User: The target is the putative adenylyltransferase/sulfurtransferase MoeZ from Pseudomonadota.
Target sequence: MKTFDDMIAECLEQGVQELMPWDLSEWLEEATRKSPILLDIREPYEYQQFHLENSINVPRGILESACEYGYEETVPEMACSRERDIVLICRSGKRSVLAAYTLHQMGFHNTISLKTGVKGWNDFDQPMINNESAEVDLDEVDAILTEKPTPAQLGVKI
Starting nanobody: QVQLQESGGGLVQPGGSLRLSCAASGSLSSLNAWGWYRQTPGNQRELVATITSSGKARYADSLKGRFTISRENAENTVYLQMNSLKPEDTAIYYCKYYQVRDYDSLESYWGQGTQVTVSS

The predicted pose of the binder on its target:
């Protein structure tokens, strides 16, 4: 049986690239380096609360068809971008590894996963915006992103 | 699990220099970054400089050219060299240490702060 972490490890072994929040921050500030496409694969309600400025939201569940021409969910900016650097972003950097592998198989040669996701971006004191383009408060983001699993979700017998 | 020890603050005349240091101890990771921040009474902490594990340094625009951040990995220590100090540089200076120890978890720690006073 493969666990979620086993699947991530296999993708990394197959060459999926990652970058740290401080590496992405540096890249976005380099005037001479072309900015990557920031592809946020979280659900729309998560994206609406806060996201990196200039990011595109394509939920994981439609990613493959959204990145090809010919579907109602096609995102033309993605479908034409197989040669671009693409940074994939999720909550904590796990799902984005699998998504980066998927897009690489589809001919997106320069996919990169943001390690620690929006959680690490916020913990590194980097800014995000809401759907009205207003900067969000880092402490409010931290509160929303703090996981509170129930004992049942942890698999604890009572 | 990580403790930070700041030093090097004090009183200095305008135009003078100080070197701040911050040493980390405890359960440390090689995937890390450092920041220096400063705070005056009644204001939010503001970023002064950052330095990443690759040694890349960045500075707040208003401080460019006067301050230099550097790191000594063997001693798990970050430095802030402050030159041409002005009365408006008077503040409490804080180091901040960021690390990733688990795959999807970023931790951060603040130092206790050190007072820098530039006499007017």
């Amino acid at each position: 049986m493969k666990t979620f972490d086993d699947m991530i490890a296999e993708c990394l072994e197959q060459g999926v690239q990652e970058l740290m929040p401080w590496d992405l921050s540096e890249w976005l500030e380099e005037a001479t380096r072309k900015s990557p496409i920031l592809l946020d694969i979280r659900e729309p309600y998560e994206y609406q609360q806060f996201h990196l400025e200039n990011s595109i939201n394509v939920p994981r569940g439609i990613l493959e068809s959204a990145c090809e021409y010919g579907y109602e969910e096609t995102v033309p900016e993605m479908a034409c971008s197989r040669e671009r650097d693409i940074v994939l972003i999720c909550r904590s950097g796990k799902r984005s590894v699998l998504a980066a592998y998927t897009l690489h198989q589809m001919g997106f040669h320069n996919t990169i996963s943001l390690k620690t996701g929006v959680k690490g971006w916020n913990d590194f004191d980097q800014p995000m915006i809401n759907n009205e383009s207003a900067e969000v408060d880092l402490d409010e983001v931290d509160a929303i992103l703090t996981e509170k699993p129930t004992p049942a979700q942890l698999g604890v017998k009572i | 699990q990580v403790q930070l020890q700041e030093s090097g603050g004090g009183l200095v005349q305008p135009g003078g220099s100080l070197r701040l240091s911050c040493a980390a101890s405890g359960s440390l990771s090689s995937l890390n970054a450092w920041g220096w921040y400063r705070q005056t009474p009644g204001n939010q902490r503001e970023l002064v400089a950052t330095i990443t594990s690759s040694g890349k340094a960045r500075y707040a625009d208003s401080l460019k050219g006067r301050f230099t951040i550097s790191r000594e990995n063997a001693e798990n220590t970050v430095y802030l060299q402050m030159n041409s100090l002005k009365p408006e540089d008077t503040a409490i200076y804080y180091c901040k240490y960021y690390q990733v120890r688990d795959y999807d978890s970023l931790e951060s720690y603040w130092g206790q702060g050190t007072q820098v006073t530039v006499s007017s």
All structures and all verdicts here are computed; no affinity has been measured.

User: The first trial puts aspartate in place of Asn32 (CDR1), and leucine in place of Tyr98 and valine in place of Ser108 (both CDR3). In the parent, Tyr98 packs on the target's Phe124 and hydrogen-bonds to its Asp125; Asn32 and Ser108 only graze Trp22 and Asp123. Would the set be worth keeping?

Advisor: Not especially; predicted binding barely changes, and the parent stays. Leu98 packs on the target's Asp123 and Phe124 without the hydrogen bond, while Val108 now packs on Asp123. Small gains and losses may cancel.

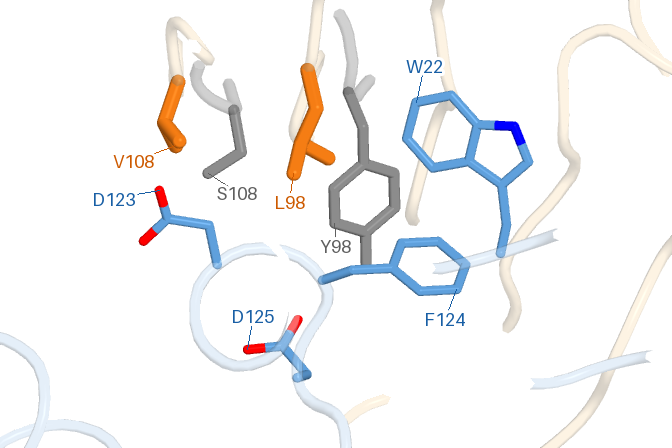
Leucine in place of Tyr98 and valine in place of Ser108, near the target's Phe124 and Asp125; old side chains gray, new ones orange, target residues blue. Each close-up shows one of several predicted models, with close polar atoms joined by dashes; only those that persist from model to model count as bonds in the text.

User: Next trial: isoleucine in place of Ala33 (CDR1) and phenylalanine in place of Tyr103 (CDR3). Ala33 packs on the target's Trp22. Tyr103 packs on Ile8, Glu18, Lys94 and Lys115, and hydrogen-bonds to Glu18 and the backbone of Gly93. Weaker or stronger?

Advisor: Much weaker, by prediction, so the parent is unchanged. Ile33 adds contact with the target's Phe124, but Phe103 keeps only Ile8 and gains Leu12. Phenylalanine has no hydroxyl, so the lost hydrogen bonds are a likely cost, though the two mutations are not separated.

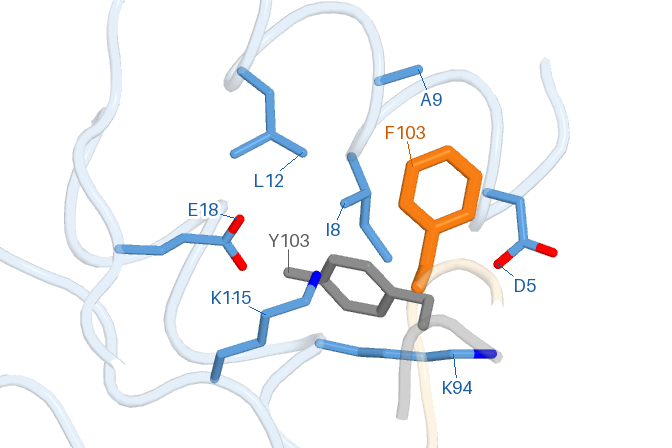
Phenylalanine in place of Tyr103, with the target's Ile8, Glu18, Lys94 and Lys115.

User: Now methionine in place of Trp34 (CDR1), serine in place of Thr52 (CDR2) and phenylalanine in place of Tyr98. Trp34 has no steady contact with the target, Thr52 packs on its Trp22, and Tyr98 is as before. Does this variant bind more tightly or more loosely than the parent?

Advisor: More tightly, according to the prediction, and all three mutations carry forward. Ser52 still packs on the target's Trp22 and adds a hydrogen bond to Glu26. Phe98 gives up the bond to Asp125 but stays on Phe124, perhaps because its ring remains aromatic. Which mutation helps most is unresolved.

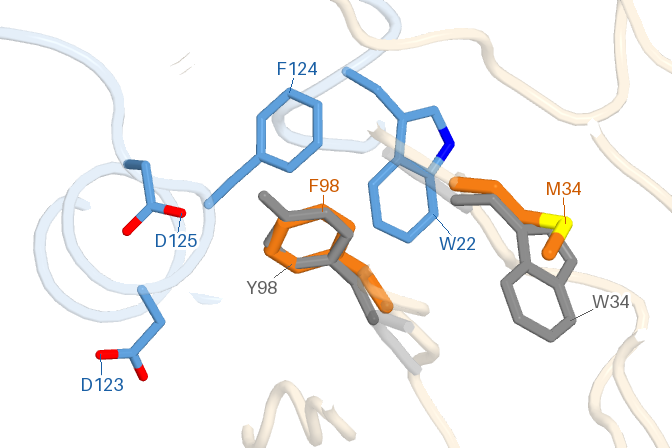
Phenylalanine in place of Tyr98 and methionine in place of Trp34, with the target's Trp22, Phe124 and Asp125.

User: On that new parent, a trial places histidine at Asn32, methionine at Phe98 and tyrosine at Leu106 (CDR3). Leu106 packs on the target's Gly120 and Asp123, Phe98 on Phe124, and Asn32 grazes Trp22. Does the binder become less sticky?

Advisor: Yes, far less sticky in the prediction, and the parent stands. The model does not place any of the three new residues with confidence, so the contacts cannot explain the drop.

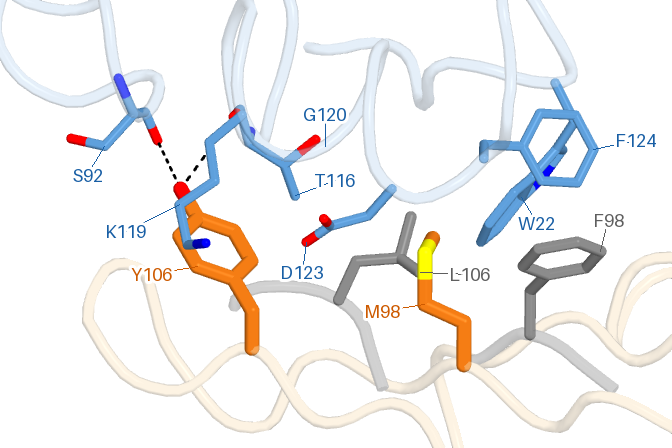
Tyrosine in place of Leu106 and methionine in place of Phe98, with the target's Gly120, Asp123 and Phe124.

User: What happens to affinity when isoleucine replaces Leu106 and aspartate replaces Glu107, a CDR3 residue with no steady target contact?

Advisor: Predicted affinity rises, and both mutations join the parent. Ile106 now packs on the target's Met20, Pro21, Trp22, Thr116, Gly120 and Asp123, while Asp107 still touches nothing steadily. The wider greasy contact of Ile106 is the likelier source, though the pair was tried together.

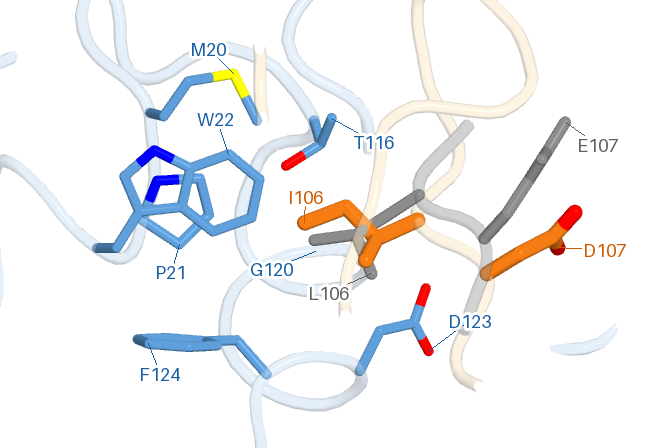
Isoleucine in place of Leu106 and aspartate in place of Glu107, with the target's Met20, Trp22, Gly120 and Asp123.

User: The next trial changes CDR3 three times: histidine in place of Phe98, methionine in place of Val100 and leucine in place of Tyr103. Phe98 packs on the target's Phe124 and Asp125, Val100 on Met20, and Tyr103 keeps its hydrogen bonds to Glu18 and the Gly93 backbone. Worth keeping?

Advisor: No; predicted binding declines badly, and the parent remains. Met100 reaches the target's Lys115 and Thr116 as well as Met20, but His98 keeps only Phe124 and Leu103 makes just glancing contacts. Leucine cannot form the tyrosine's side-chain hydrogen bonds, which probably contributes.

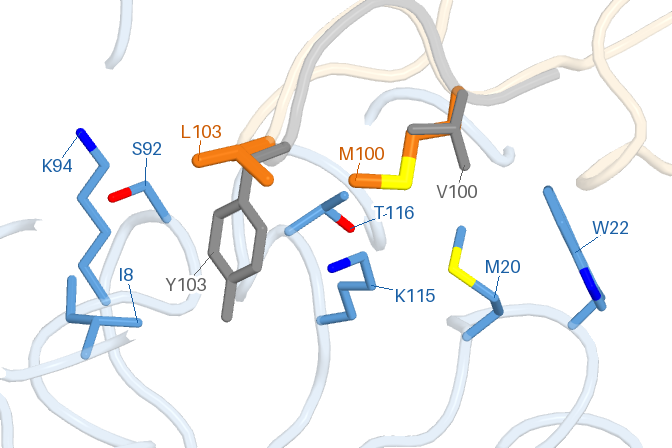
Leucine in place of Tyr103 and methionine in place of Val100, with the target's Met20, Lys94, Lys115 and Thr116.

User: And glycine in place of Asn32, arginine in place of Tyr103 and isoleucine in place of Asp104 (CDR3)? Asn32 grazes the target's Trp22, Tyr103 is unchanged, and Asp104 packs on Ser92. Weaker or stronger?

Advisor: Weaker, by prediction; the parent is kept. Arg103 forms a salt bridge with the target's Glu18 and still hydrogen-bonds to the Gly93 backbone, but loses its packing on Lys94 and Lys115. Ile104 packs on Ser92 and Lys94. One plausible cost is the swap of an acid for a neutral residue beside Lys94.

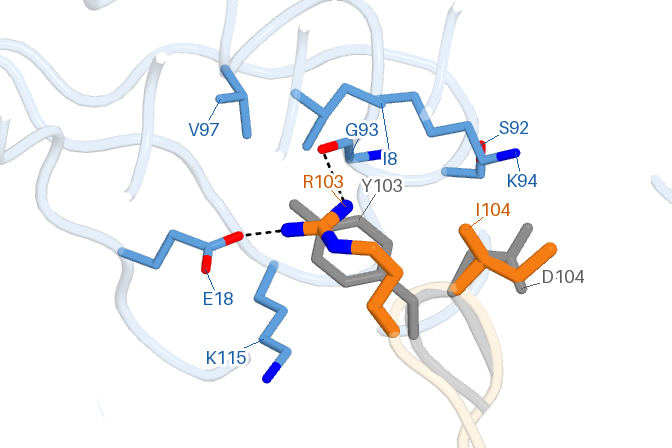
Arginine in place of Tyr103 and isoleucine in place of Asp104, with the target's Glu18, Ser92, Lys94 and Lys115.

User: Now lysine in place of Arg58 (CDR2), with glutamate in place of Val100 and asparagine in place of Asp102 (CDR3). Arg58 hydrogen-bonds to the target's Ser25 and Gln126 and has a salt bridge with Glu29; Val100 packs on Met20; Asp102 has no steady contact. Tighter or looser than the parent?

Advisor: Tighter, in the prediction, and all three become part of the parent. Lys58 keeps both hydrogen bonds and packs on the target's Glu29, without the steady salt bridge. Glu100 gains a salt bridge with Lys115, an attraction between opposite charges that may help. Asn102 still touches nothing steadily.

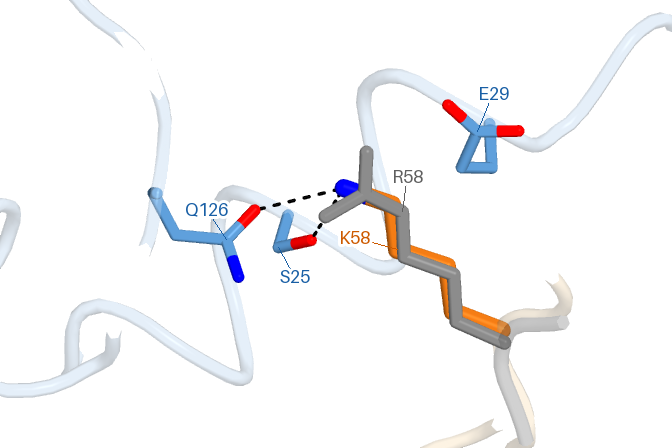
Lysine in place of Arg58, with the target's Ser25, Glu29 and Gln126.

User: This trial puts leucine at Ser52, isoleucine at Lys58 and leucine back at Ile106. Ser52 packs on the target's Trp22 and hydrogen-bonds to Glu26; Lys58 and Ile106 are as just described. Less sticky?

Advisor: Yes, far less sticky by prediction, so the parent stays. Leu52 and Ile58 still touch the target's Glu26 but make no hydrogen bonds, and Leu106 loses Met20 and Pro21. Greasy side chains probably suit this acidic, polar patch poorly, though the share of each mutation is unknown.

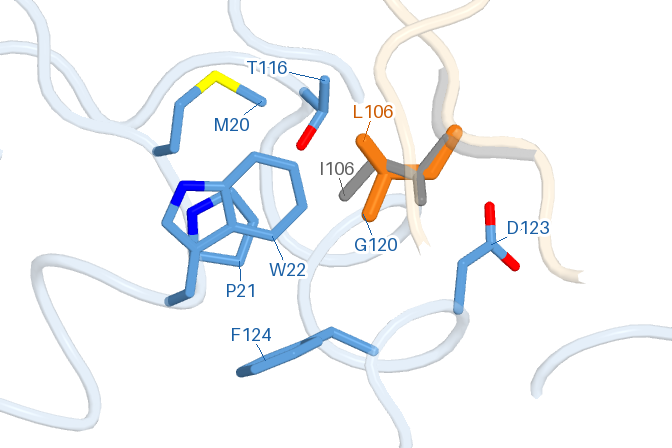
Leucine in place of Ile106, with the target's Met20, Pro21, Trp22 and Asp123.

User: What happens to affinity with leucine in place of Phe98, isoleucine in place of Tyr103 and methionine in place of Asp104? Phe98 packs on the target's Trp22, Phe124 and Asp125, Tyr103 holds Glu18 and the Gly93 backbone, and Asp104 packs on Ser92 and Lys94.

Advisor: Predicted affinity falls sharply, and the parent is retained. Leu98 keeps only the target's Phe124, Ile103 only Ile8, and Met104 only Lys94. Three greasy replacements give up polar, charged and aromatic character together, a likely but undivided cause.

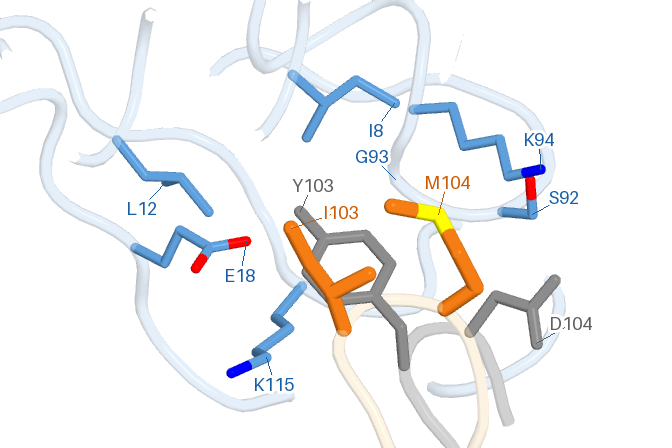
Isoleucine in place of Tyr103 and methionine in place of Asp104, with the target's Ile8, Glu18, Ser92 and Lys94.

User: Would leucine in place of Glu100, leucine in place of Ser105 (CDR3) and threonine in place of Ile106 be worth keeping? Glu100 has its salt bridge with the target's Lys115, Ser105 grazes Thr116, and Ile106 has its broad greasy contact.

Advisor: No; binding is predicted to be much worse, and the parent holds. Leu100 packs on the target's Met20, Lys115 and Thr116 but cannot pair with the lysine's charge. Thr106 packs only on Thr116, with a hydrogen bond to Asp123. The smaller, more polar threonine probably fills the greasy site less well.

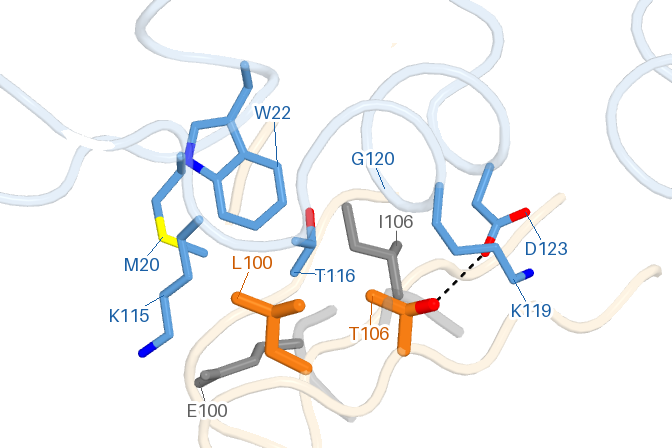
Threonine in place of Ile106 and leucine in place of Glu100, with the target's Met20, Trp22, Lys115 and Asp123.

User: Weaker or stronger with isoleucine in place of Asn32 and serine in place of Asp104? Asn32 grazes the target's Trp22; Asp104 packs on Ser92 and Lys94.

Advisor: Much weaker in the prediction; the parent does not change. Ile32 now packs on the target's Trp22, while Ser104 hydrogen-bonds to the Ser92 backbone but leaves Lys94. Losing the negative charge near that lysine may hurt, but contacts from Ala33 and Thr50 vanish too.

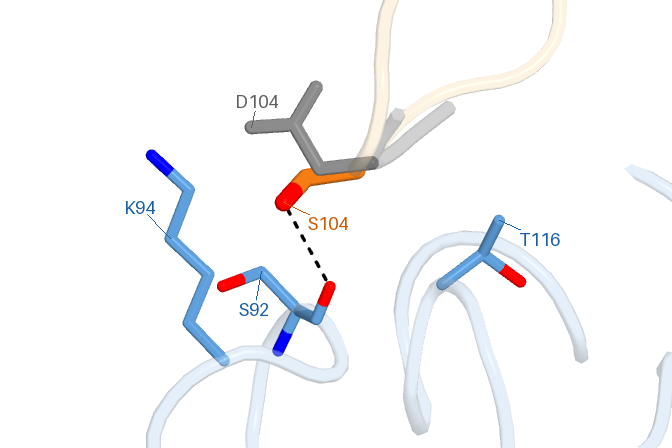
Serine in place of Asp104, with the target's Ser92, Lys94 and Thr116.

User: Next, lysine in place of Ser54 (CDR2), tyrosine in place of Asp104 and histidine in place of Ile106. Ser54 hydrogen-bonds to the target's Glu26, and the other two are as before. Tighter or looser?

Advisor: Far looser, by prediction, leaving the parent in place. None of the new residues is positioned reliably in the model, so no contact-based reason can be given.

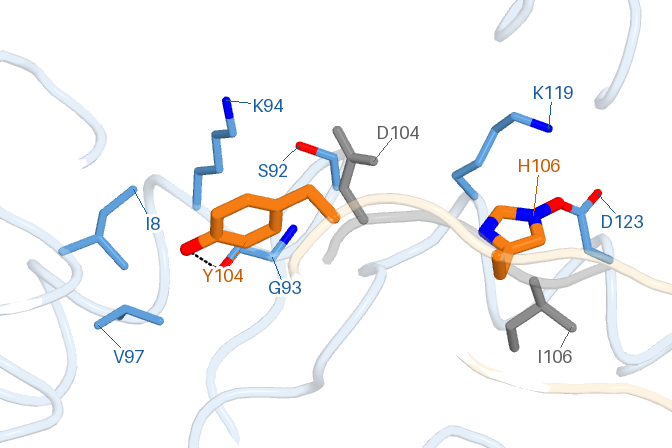
Histidine in place of Ile106 and tyrosine in place of Asp104, with the target's Ser92, Lys94, Lys119 and Asp123.

User: Tyrosine at Asp104 returns, now with two CDR2 mutations: lysine in place of Ile51 and histidine in place of Lys56. Ile51 grazes the target's Glu26. Lys56 packs on Glu26 and pairs with Glu30, but sits near the like-charged Arg33. Does the binder become less sticky?

Advisor: No, about equally sticky in the prediction, so the parent stays. His56 hydrogen-bonds to the target's Glu30 and, through its own backbone, to Glu26. Tyr104 packs on Ile8, Gly93 and Lys94, and Lys51 has no steady contact. New contacts may offset lost ones, including Ser54's hydrogen bond to Glu26.

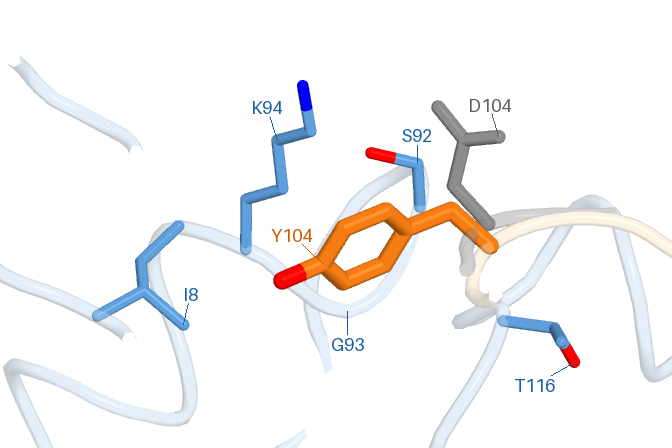
Tyrosine in place of Asp104, with the target's Ile8, Ser92, Gly93 and Lys94.

User: What happens to affinity with tyrosine in place of Phe98, aspartate in place of Tyr103 and glutamate in place of Asp104? Their parent contacts are unchanged.

Advisor: Predicted affinity holds steady, and the parent is kept. Tyr98 regains the hydrogen bond to the target's Asp125. Asp103 forms a salt bridge with Lys115 and Glu104 one with Lys94, though Glu104 also nears the like-charged Glu147. The new charge pairs may make up for the lost tyrosine contacts at 103.

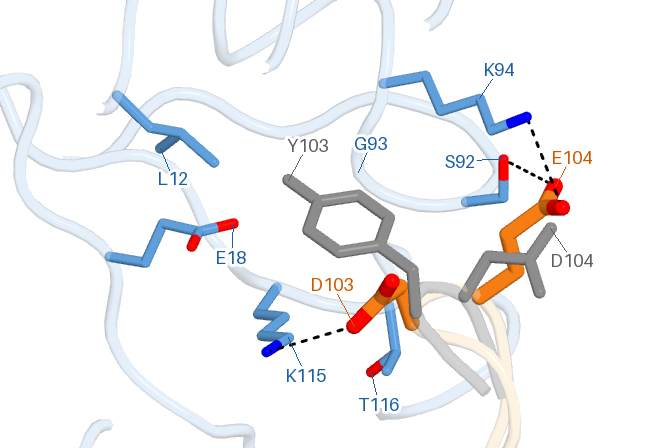
Aspartate in place of Tyr103 and glutamate in place of Asp104, with the target's Glu18, Ser92, Lys94 and Lys115.

User: Would glutamine in place of Asn32 and aspartate in place of Phe98 be worth keeping? Asn32 grazes the target's Trp22; Phe98 packs on Trp22, Phe124 and Asp125.

Advisor: No; predicted binding drops a long way, and the parent stays. Gln32 still only brushes the target's Trp22. Asp98 touches Trp22 and Phe124 but not Asp125. A small acid is probably a poor substitute for an aromatic ring here, especially near another acid.

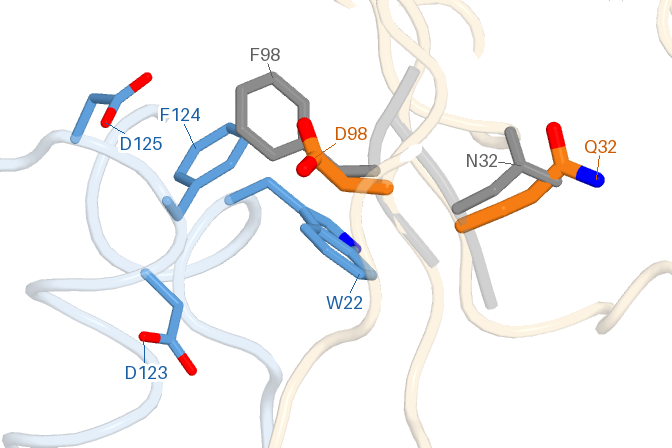
Aspartate in place of Phe98 and glutamine in place of Asn32, with the target's Trp22, Phe124 and Asp125.

User: Weaker or stronger with aspartate in place of Asn32 and glutamate in place of Ser52? Ser52 packs on the target's Trp22 and hydrogen-bonds to Glu26.

Advisor: Weaker, by prediction, and the parent remains. Asp32 contacts the target as slightly as Asn32 did. Glu52 still packs on Trp22 but lies close to the target's Asp23 and Glu26, where like charges probably repel.

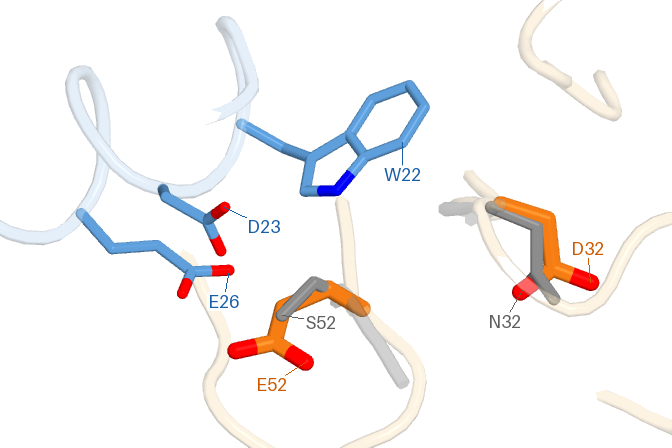
Glutamate in place of Ser52 and aspartate in place of Asn32, with the target's Trp22, Asp23 and Glu26.

User: And glycine in place of Ala33, tyrosine in place of Phe98 and aspartate in place of Ser105? Ala33 packs on the target's Trp22 and Phe124, Phe98 is as before, and Ser105 grazes Thr116. Tighter or looser?

Advisor: Much looser in the prediction, so the parent is not replaced. Tyr98 hydrogen-bonds to the target's Asp125 and Asp105 pairs with Lys119, yet Gly33 barely meets Trp22. Glycine's missing side chain may matter, but the contacts do not fully explain so large a fall.

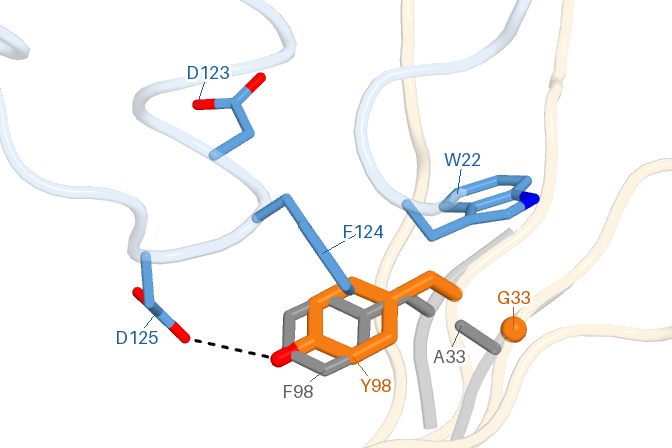
Tyrosine in place of Phe98 and glycine in place of Ala33, with the target's Trp22, Phe124 and Asp125.

User: Which design finishes as the best?

Advisor: The parent that took in lysine 58, glutamate 100 and asparagine 102, on top of the two earlier sets. It is predicted to bind far better than the starting nanobody.
Final design: QVQLQESGGGLVQPGGSLRLSCAASGSLSSLNAMGWYRQTPGNQRELVATISSSGKAKYADSLKGRFTISRENAENTVYLQMNSLKPEDTAIYYCKYFQERNYDSIDSYWGQGTQVTVSS

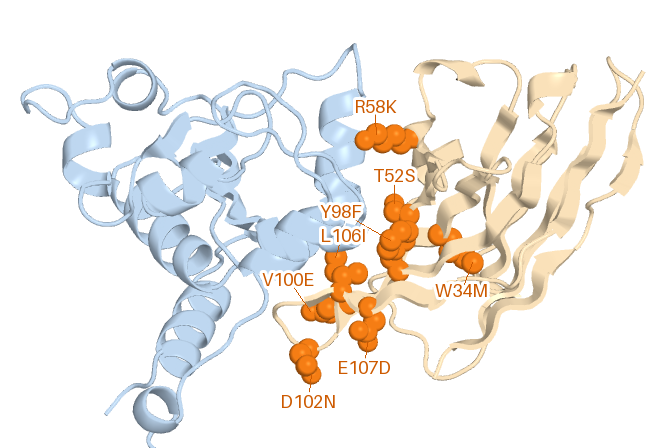
The whole complex, target pale blue and binder pale orange, with the side chains that differ from the start as orange spheres.

User: So what does this target want from a binder?

Advisor: The predictions favor a greasy center ringed by matched charges. At binder position 106, isoleucine fits best against the target's Met20, Pro21, Trp22 and Thr116; sets with leucine, threonine, tyrosine or histidine there fare worse. At 98, an aromatic ring facing Phe124 is favored: phenylalanine leads, tyrosine gives mixed results, and leucine was neutral only in the starting design. Ala33 seems the right size beside Trp22, since sets with glycine or isoleucine both do poorly.

Around that center, charge and polarity count. Glu100 suits Lys115, and an acid at 104 suits Lys94, though tyrosine at 104 is tolerated in one set. Tyr103 bridges Glu18, Gly93 and the lysines; greasy replacements accompany large losses, while aspartate holds level alongside other changes. Near the target's acidic Glu26, Glu29 and Glu30, the predictions favor small, polar Ser52 and Lys58, with lysine or histidine at 56. Lys96 and Tyr37, never varied, both contact Asp125.

What to avoid, on these predictions, is an acid at 52 or 98, and greasy side chains at 58, 100 or 103. Most mutations were tried in groups, so these remain leanings, not isolated effects.